An arginine projects from a helix of CbpM, the chaperone modulatory protein of Paucimonas lemoignei, placing a positive charge beside a surface of aliphatic and aromatic side chains. This surface was the site for a nanobody, which was edited in successive trials, each compared with the best design so far, called the baseline. All structures were modeled rather than measured, so every effect on binding should be read as a prediction.

Target sequence: MVNVADWLWLNDEGFCSAQHLLEYSGLAADELDDLVENGVITPIDKTSRPQSFQLHYISVARLARRLRDDFELDRRGITLAMTLINRINELESERNRLRARLIHNRANYG

Starting nanobody: QVQLQESGGGLVQAGGSLRLSCAASGSTFSDLMMDWDRQAPGKQRELVATIFTDGLIIYADSVKGRFTISRDNAKNTVYLQMNSLKPEDTAVYYCNAILLILGVPPETYWGQGTQVTVSS

In silico complex, binder last:
Amino acid sequence: MVNVADWLWLNDEGFCSAQHLLEYSGLAADELDDLVENGVITPIDKTSRPQSFQLHYISVARLARRLRDDFELDRRGITLAMTLINRINELESERNRLRARLIHNRANYG
Amino acid sequence: QVQLQESGGGLVQAGGSLRLSCAASGSTFSDLMMDWDRQAPGKQRELVATIFTDGLIIYADSVKGRFTISRDNAKNTVYLQMNSLKPEDTAVYYCNAILLILGVPPETYWGQGTQVTVSS
Repeated sequence: MVNVADWLWLNDEGFCSAQHLLEYSGLAADELDDLVENGVITPIDKTSRPQSFQLHYISVARLARRLRDDFELDRRGITLAMTLINRINELESERNRLRARLIHNRANYG
Repeated sequence: QVQLQESGGGLVQAGGSLRLSCAASGSTFSDLMMDWDRQAPGKQRELVATIFTDGLIIYADSVKGRFTISRDNAKNTVYLQMNSLKPEDTAVYYCNAILLILGVPPETYWGQGTQVTVSS
């Protein structure tokens, strides 16, 4: 198992490198690059080199690899699937926020 | 909204063992990435062990081979088995959880911490 401690604890936050993302996920480098370019996986600081990522992005990259393998997706298919899942979840989160505000507003006026 | 409660800390002699528990409530446990962190007085908080939602486990080098993280989804609980304890393991141990829903900003939750003191 790769030792994460030597790499991750520069700023009291758990984070990892792109190499860690590749090694732990099984994605190809170009597949990961596509996800980063399309905002599915976001570096901590877009201007810093080498790029660092919050540790939880290992989970995102592993999901992308599972979808690639389960559905035999090419690079564009991986990015499309992950972008659509992101968008669905963003919309559901916004819907839930709006419903909560409506319930709160009724309680305040009722 | 996730609430975490650590337990199992205490005083132990060097070479001894402790088992920490962290019970989670308030969200789907299977969507939680679970960490154990620790912070010794005057030091920065450091990662001890992580268990991902799909079962991937990562250990800090300083504890590899001595500590074991595990989870029991039926009990909504994550464990840290600490063996061969050393005085330098003395710290407050925190359970934390990251709620991961793809496309939603992750939310991090921290427990209150449990003290582990290892005497020589």

Residues are numbered sequentially along each chain, without an antibody numbering scheme. In the starting model, the nanobody's CDR2 loop lay against the target's Tyr24, Leu55, Ile58 and Arg62, while CDR3 reached from the target's His56 to the helix bearing Asn86 and Asn89.

The first trial put serine in place of Asp54, a CDR2 residue that formed salt bridges with the target's Arg62 and Arg66. Predicted affinity fell sharply, and the variant had no reliable pose. Serine is polar but short and uncharged, so the likely cost was the loss of charge pairing with the arginines.

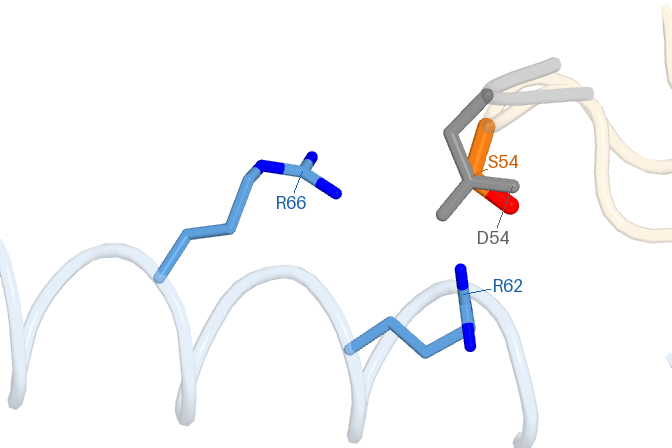
Serine in place of Asp54, overlaid on the baseline pose near Arg62 and Arg66, with the old side chain gray, the new one orange and target residues blue. Dashes in these pictures mark polar contacts in a single prediction; only those that persist from model to model count as bonds in the text.

Next came glutamine in place of Leu100, which rested against the target's His56 from CDR3. Predicted affinity held about level, and leucine stayed. Glutamine kept the packing and added a hydrogen bond to the backbone of His56. That bond may only have repaid the cost of drawing an amide out of water.

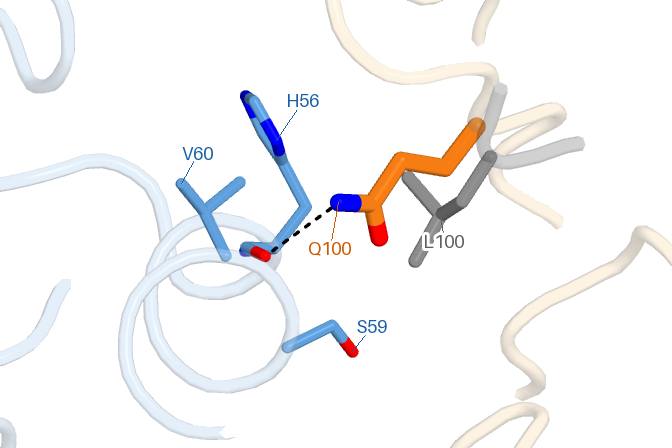
Glutamine in place of Leu100, with the target's His56, Ser59 and Val60.

Further along CDR3, glutamine was tried in place of Leu102. The leucine nestled among the target's Val60, Met82, Ile85 and Asn86, and its backbone hydrogen-bonded to Asn89. This time the result was a steep fall in predicted affinity. No convincing pose emerged, probably because a polar amide is a poor occupant of a largely hydrophobic pocket.

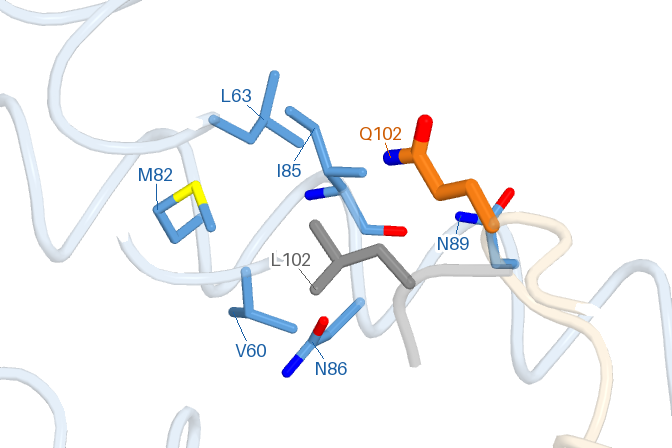
Glutamine in place of Leu102, overlaid on the baseline pose among the target's Val60, Met82, Ile85 and Asn86.

The same pocket was then offered phenylalanine in place of Leu102. Predicted affinity again fell a long way, and the model could not settle on a placement. Hydrophobicity alone was evidently insufficient: a broad, rigid ring may not fit a space that suits leucine's branched tip.

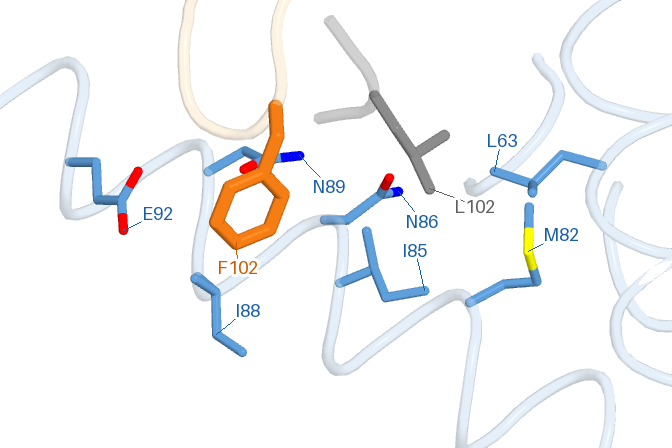
Phenylalanine in place of Leu102, overlaid on the baseline pose near the target's Met82, Ile85 and Asn89.

The fifth trial combined serine in place of Asp54 with phenylalanine in place of Leu102, altering both the arginine partner and the pocket residue. Predicted affinity fell far below the baseline, with no dependable pose. Each edit had been costly alone, and neither compensated for the other.

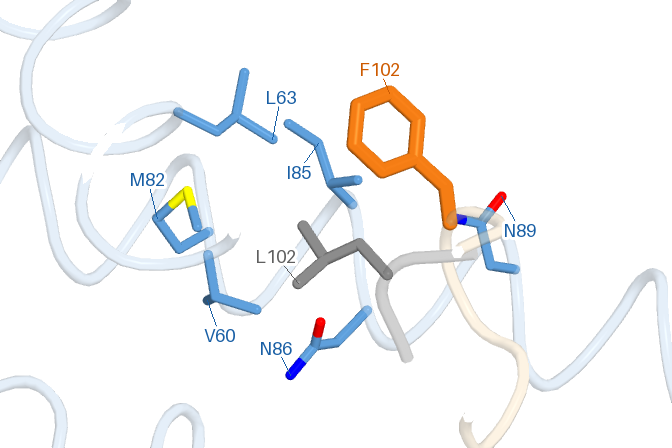
Phenylalanine in place of Leu102 from the paired edit, overlaid on the baseline pose beside the target's Val60, Met82 and Ile85.

The neighbors of the pocket residue followed, with phenylalanine in place of Ile101 and glutamine in place of Gly103. The isoleucine packed on the target's Asn89, and the glycine's backbone hydrogen-bonded to Asn86. Predicted affinity fell plainly, and the pose became uncertain. The ring might have crowded the helix, or the loop might have needed glycine's backbone freedom, but the two effects could not be separated.

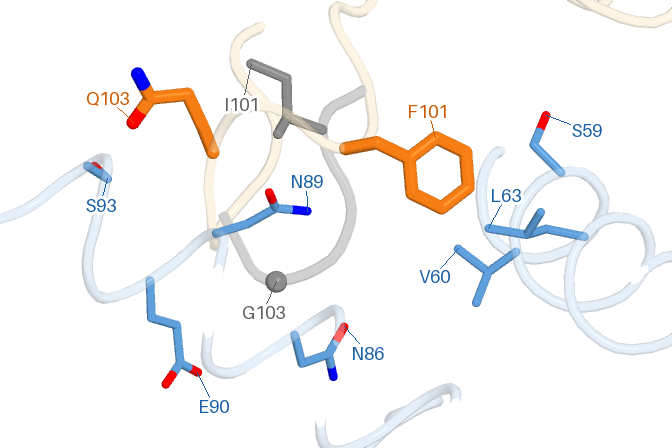
Phenylalanine in place of Ile101 and glutamine in place of Gly103, overlaid on the baseline pose near the target's Asn86, Asn89 and Ser93.

Another trial paired arginine in place of Met33, in CDR1, with leucine in place of Ile58, in CDR2. The methionine touched the target's Leu55 and His56, and the isoleucine touched its Val4 and Tyr24. Predicted affinity rose, and both edits entered the baseline. Arg33 packed on Leu55, and Leu58 on Tyr24. Elsewhere, the nanobody's Trp110 gained contact with the target's Asp12, while its Thr50 and Phe52 drew away from Leu55. These exchanges did not clearly explain the rise, and neither edit could be credited alone.

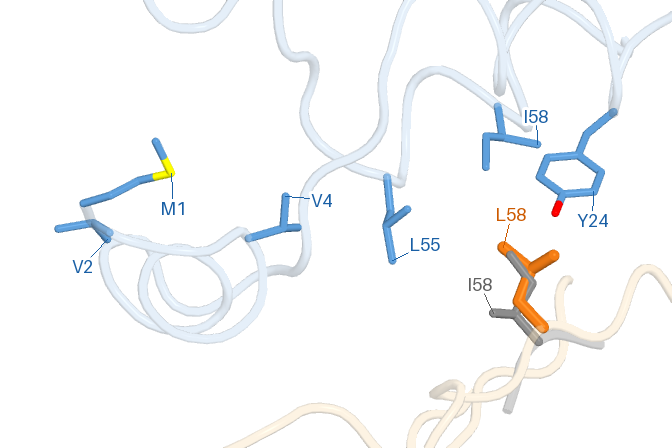
Leucine in place of the nanobody's Ile58, with the target's Val4, Tyr24 and Leu55.

On this baseline, arginine in place of Leu58 was combined with isoleucine in place of Leu102. The first leucine lay on the target's Tyr24, and the second filled the pocket at Val60, Met82 and Ile85. A large fall in predicted affinity followed, leaving no credible pose. Charge in a hydrophobic contact could have been responsible, as could isoleucine, which branches closer to the backbone than leucine does.

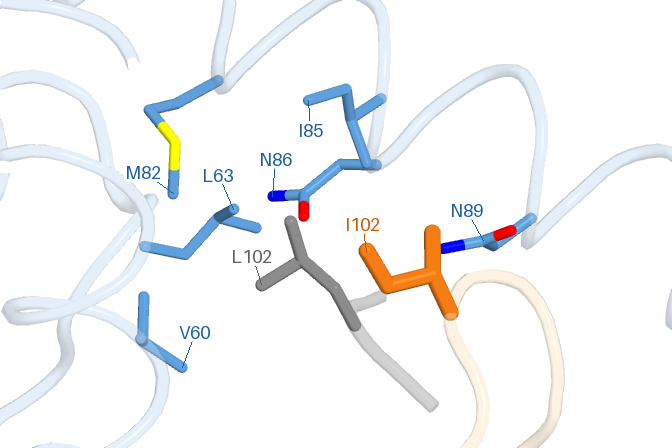
Isoleucine in place of Leu102, overlaid on the baseline pose among the target's Val60, Met82 and Ile85.

The ninth trial put aspartate in place of Arg33, which packed on the target's Leu55, and glutamine in place of Leu102 in the pocket. Predicted affinity fell heavily, and no placement could be trusted. Glutamine had already done similar damage by itself, so little could be learned about reversing the charge at position 33.

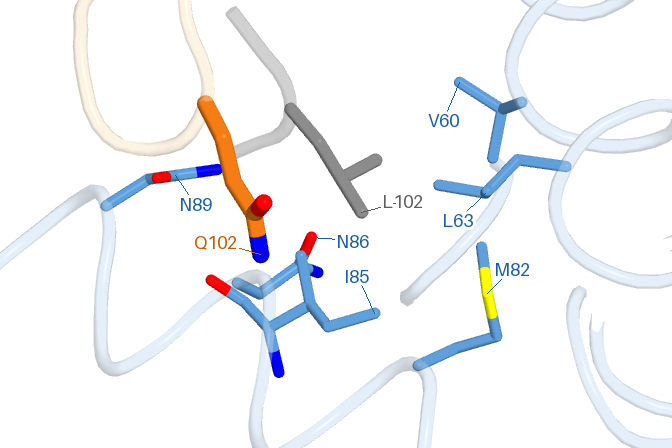
Glutamine in place of Leu102, overlaid on the baseline pose near the target's Val60, Ile85 and Asn86.

Glycine in place of Leu102 then removed the pocket side chain altogether, alongside threonine in place of Pro106, a CDR3 residue lying on the target's His56. Predicted affinity fell substantially. The nanobody shifted, with Gly102 only grazing the target's Val60 and Leu63, and Thr106 making no lasting contact. Its Pro105 moved onto His56, but Leu100, Ile101 and Gly103 lost their contacts with His56, Asn89 and Asn86, respectively. An emptied pocket may have unmoored the loop, though losing proline's rigidity could also have contributed.

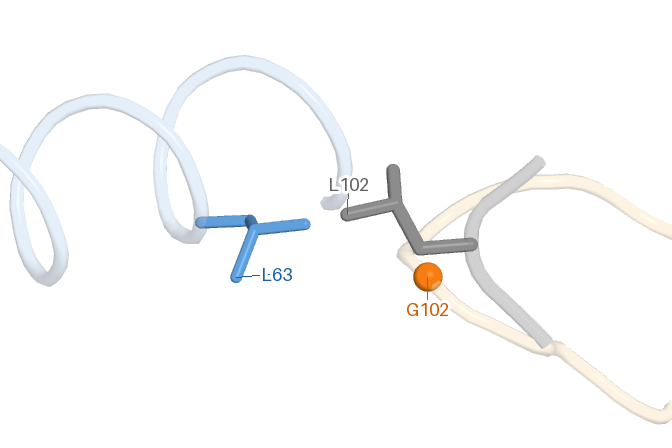
Glycine in place of Leu102 near the target's Leu63, with the earlier nanobody overlaid on the new pose.

Back in CDR2, glutamate was tested in place of Leu56, which packed against the target's Arg62. Despite the opposite charges, predicted affinity fell sharply. The variant lacked a reliable pose. An arginine offers a hydrocarbon stem as well as a charged tip, and leucine probably fitted against that stem, while the nanobody's Asp54 already supplied a negative partner.

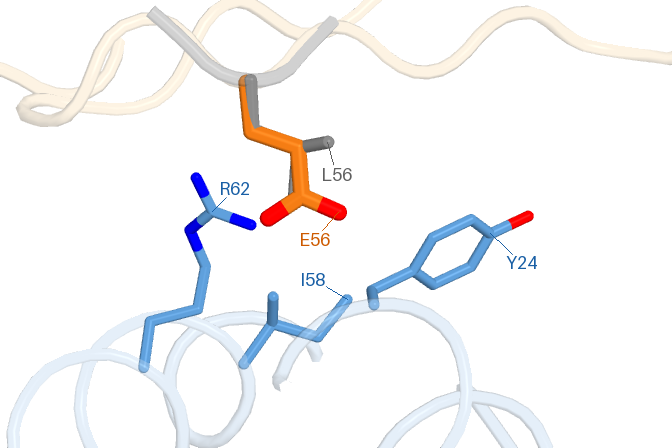
Glutamate in place of Leu56, overlaid on the baseline pose near the target's Tyr24, Ile58 and Arg62.

The twelfth trial placed tyrosine in place of Leu100, the CDR3 residue against the target's His56. Predicted affinity rose, and tyrosine was carried forward. It retained His56 and also reached the target's Val60, although the nanobody's Leu102 lost contact with Met82. The broad ring likely covered surface that neither leucine nor glutamine had reached.

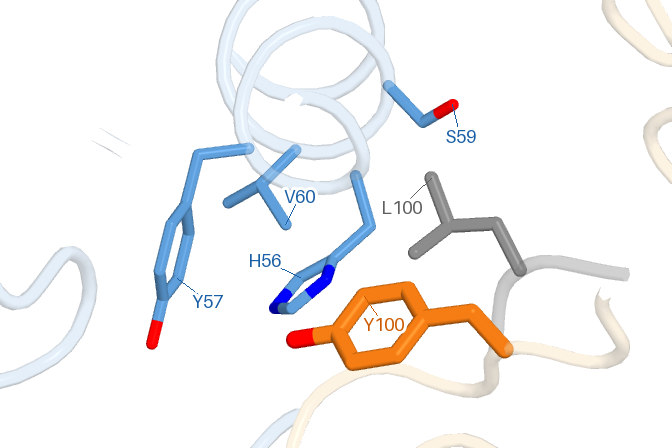
Tyrosine in place of Leu100, with the target's His56, Tyr57, Ser59 and Val60.

Phenylalanine in place of Leu58 came next, together with histidine in place of Gly103. In the updated baseline, the leucine touched the target's Leu8, Leu10 and Tyr24, and the glycine still bonded to Asn86 through its backbone. The pair brought a steep fall in predicted affinity and no well-defined pose. Both edits added bulk at close contacts, so either could have disturbed the fit.

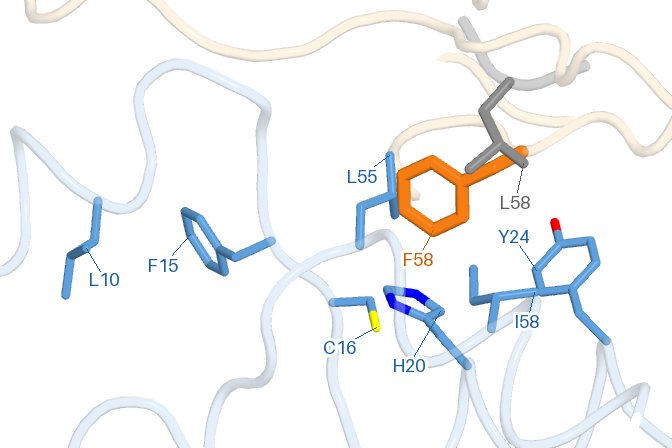
Phenylalanine in place of Leu58, with the target's Leu10, Phe15, Tyr24 and Leu55.

Two adjacent CDR2 edits followed: asparagine in place of Asp54, which paired with the target's Arg62, and serine in place of Gly55, which had no consistent target contact. Predicted affinity fell far, and the placement was unresolved. Asparagine keeps aspartate's size without its charge, so the result agreed with a need for the salt bridge, though replacing glycine might also have strained the turn.

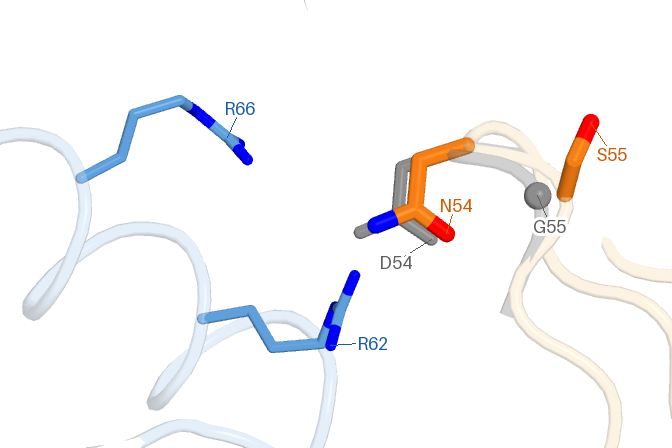
Asparagine in place of Asp54 and serine in place of Gly55, overlaid on the baseline pose beside the target's Arg62 and Arg66.

Methionine was then tried in place of Ile57, a CDR2 residue that packed on the target's Trp7 and shared a backbone hydrogen bond with Leu8. Predicted affinity was essentially unchanged, and isoleucine remained. Methionine made no persistent contact with the target, which suggested that this position contributed little or that its loss was offset elsewhere.

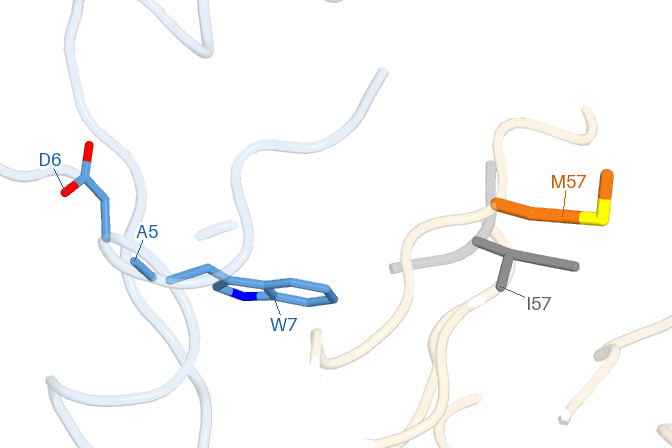
Methionine in place of Ile57, with the target's Ala5, Asp6 and Trp7.

The sixteenth trial used tryptophan in place of Leu56, the residue lying along the target's Arg62. Predicted affinity fell markedly. Yet tryptophan kept Arg62 and also touched the target's Tyr24 and Ile58, so the contacts alone did not explain the fall. Taken with glutamate, it suggested a preference for a nonpolar side chain of moderate size.

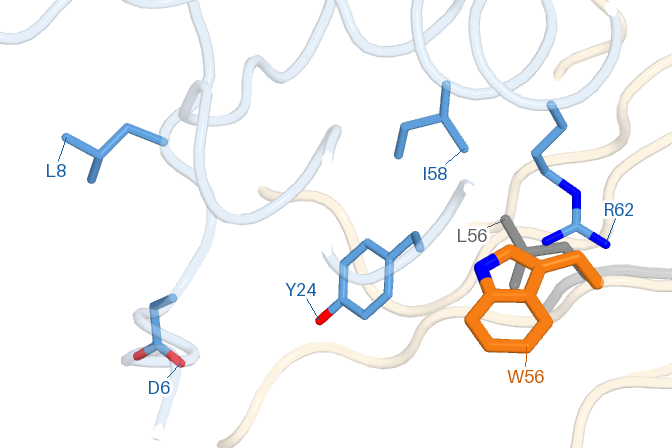
Tryptophan in place of Leu56, with the target's Tyr24, Ile58 and Arg62.

In CDR1, tryptophan was introduced in place of Arg33, which rested on the target's Leu55. Down went predicted affinity, by a wide margin, and no trustworthy pose was found. Methionine and arginine, both accommodated here, are slender and flexible, whereas a rigid indole may have been too wide.

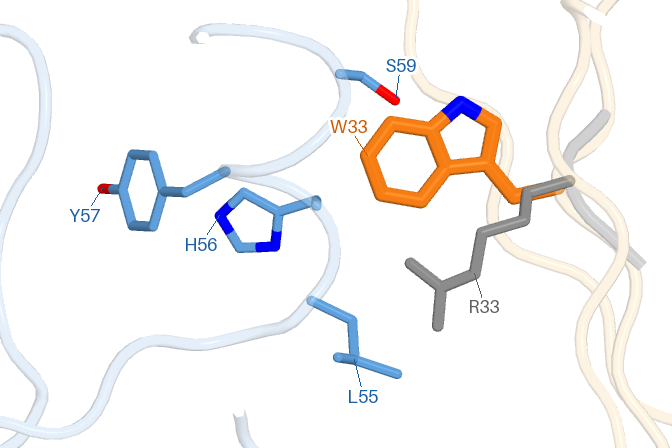
Tryptophan in place of Arg33, overlaid on the baseline pose near the target's Leu55 and His56.

The best design was therefore the one from the twelfth trial, carrying Arg33, Leu58 and Tyr100. Its predicted affinity stood far above that of the starting nanobody, although the modeled interface was only moderately certain.

Final nanobody: QVQLQESGGGLVQAGGSLRLSCAASGSTFSDLRMDWDRQAPGKQRELVATIFTDGLILYADSVKGRFTISRDNAKNTVYLQMNSLKPEDTAVYYCNAILYILGVPPETYWGQGTQVTVSS

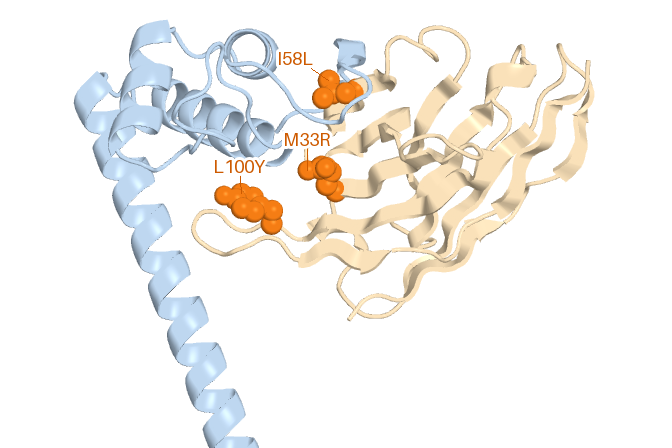
The whole final complex, with the target pale blue, the nanobody pale orange and the side chains that differ from the start as orange spheres.

Against CbpM, the predictions favor a CDR3 with leucine at position 102, seated among the target's Val60, Ile85 and Asn86, and a tyrosine ring at 100 spanning His56 and Val60. They support keeping Gly103 for its backbone bond to Asn86, though it was only edited in pairs. In CDR2 they favor a negative charge at 54 and a compact hydrophobic side chain at 56, both against the target's Arg62. Leucine at 58 suited the target's Leu8, Leu10 and Tyr24, and arginine at 33 suited its Leu55, with their benefit shown only together. The final model also paired the backbone of the nanobody's Ile57 and Tyr59 with the target strand bearing Leu8 and Leu10, although position 57 tolerated methionine. The predictions argue against neutralizing position 54, putting polar groups at 56 or 102, and forcing large rings into 33, 56 or 102.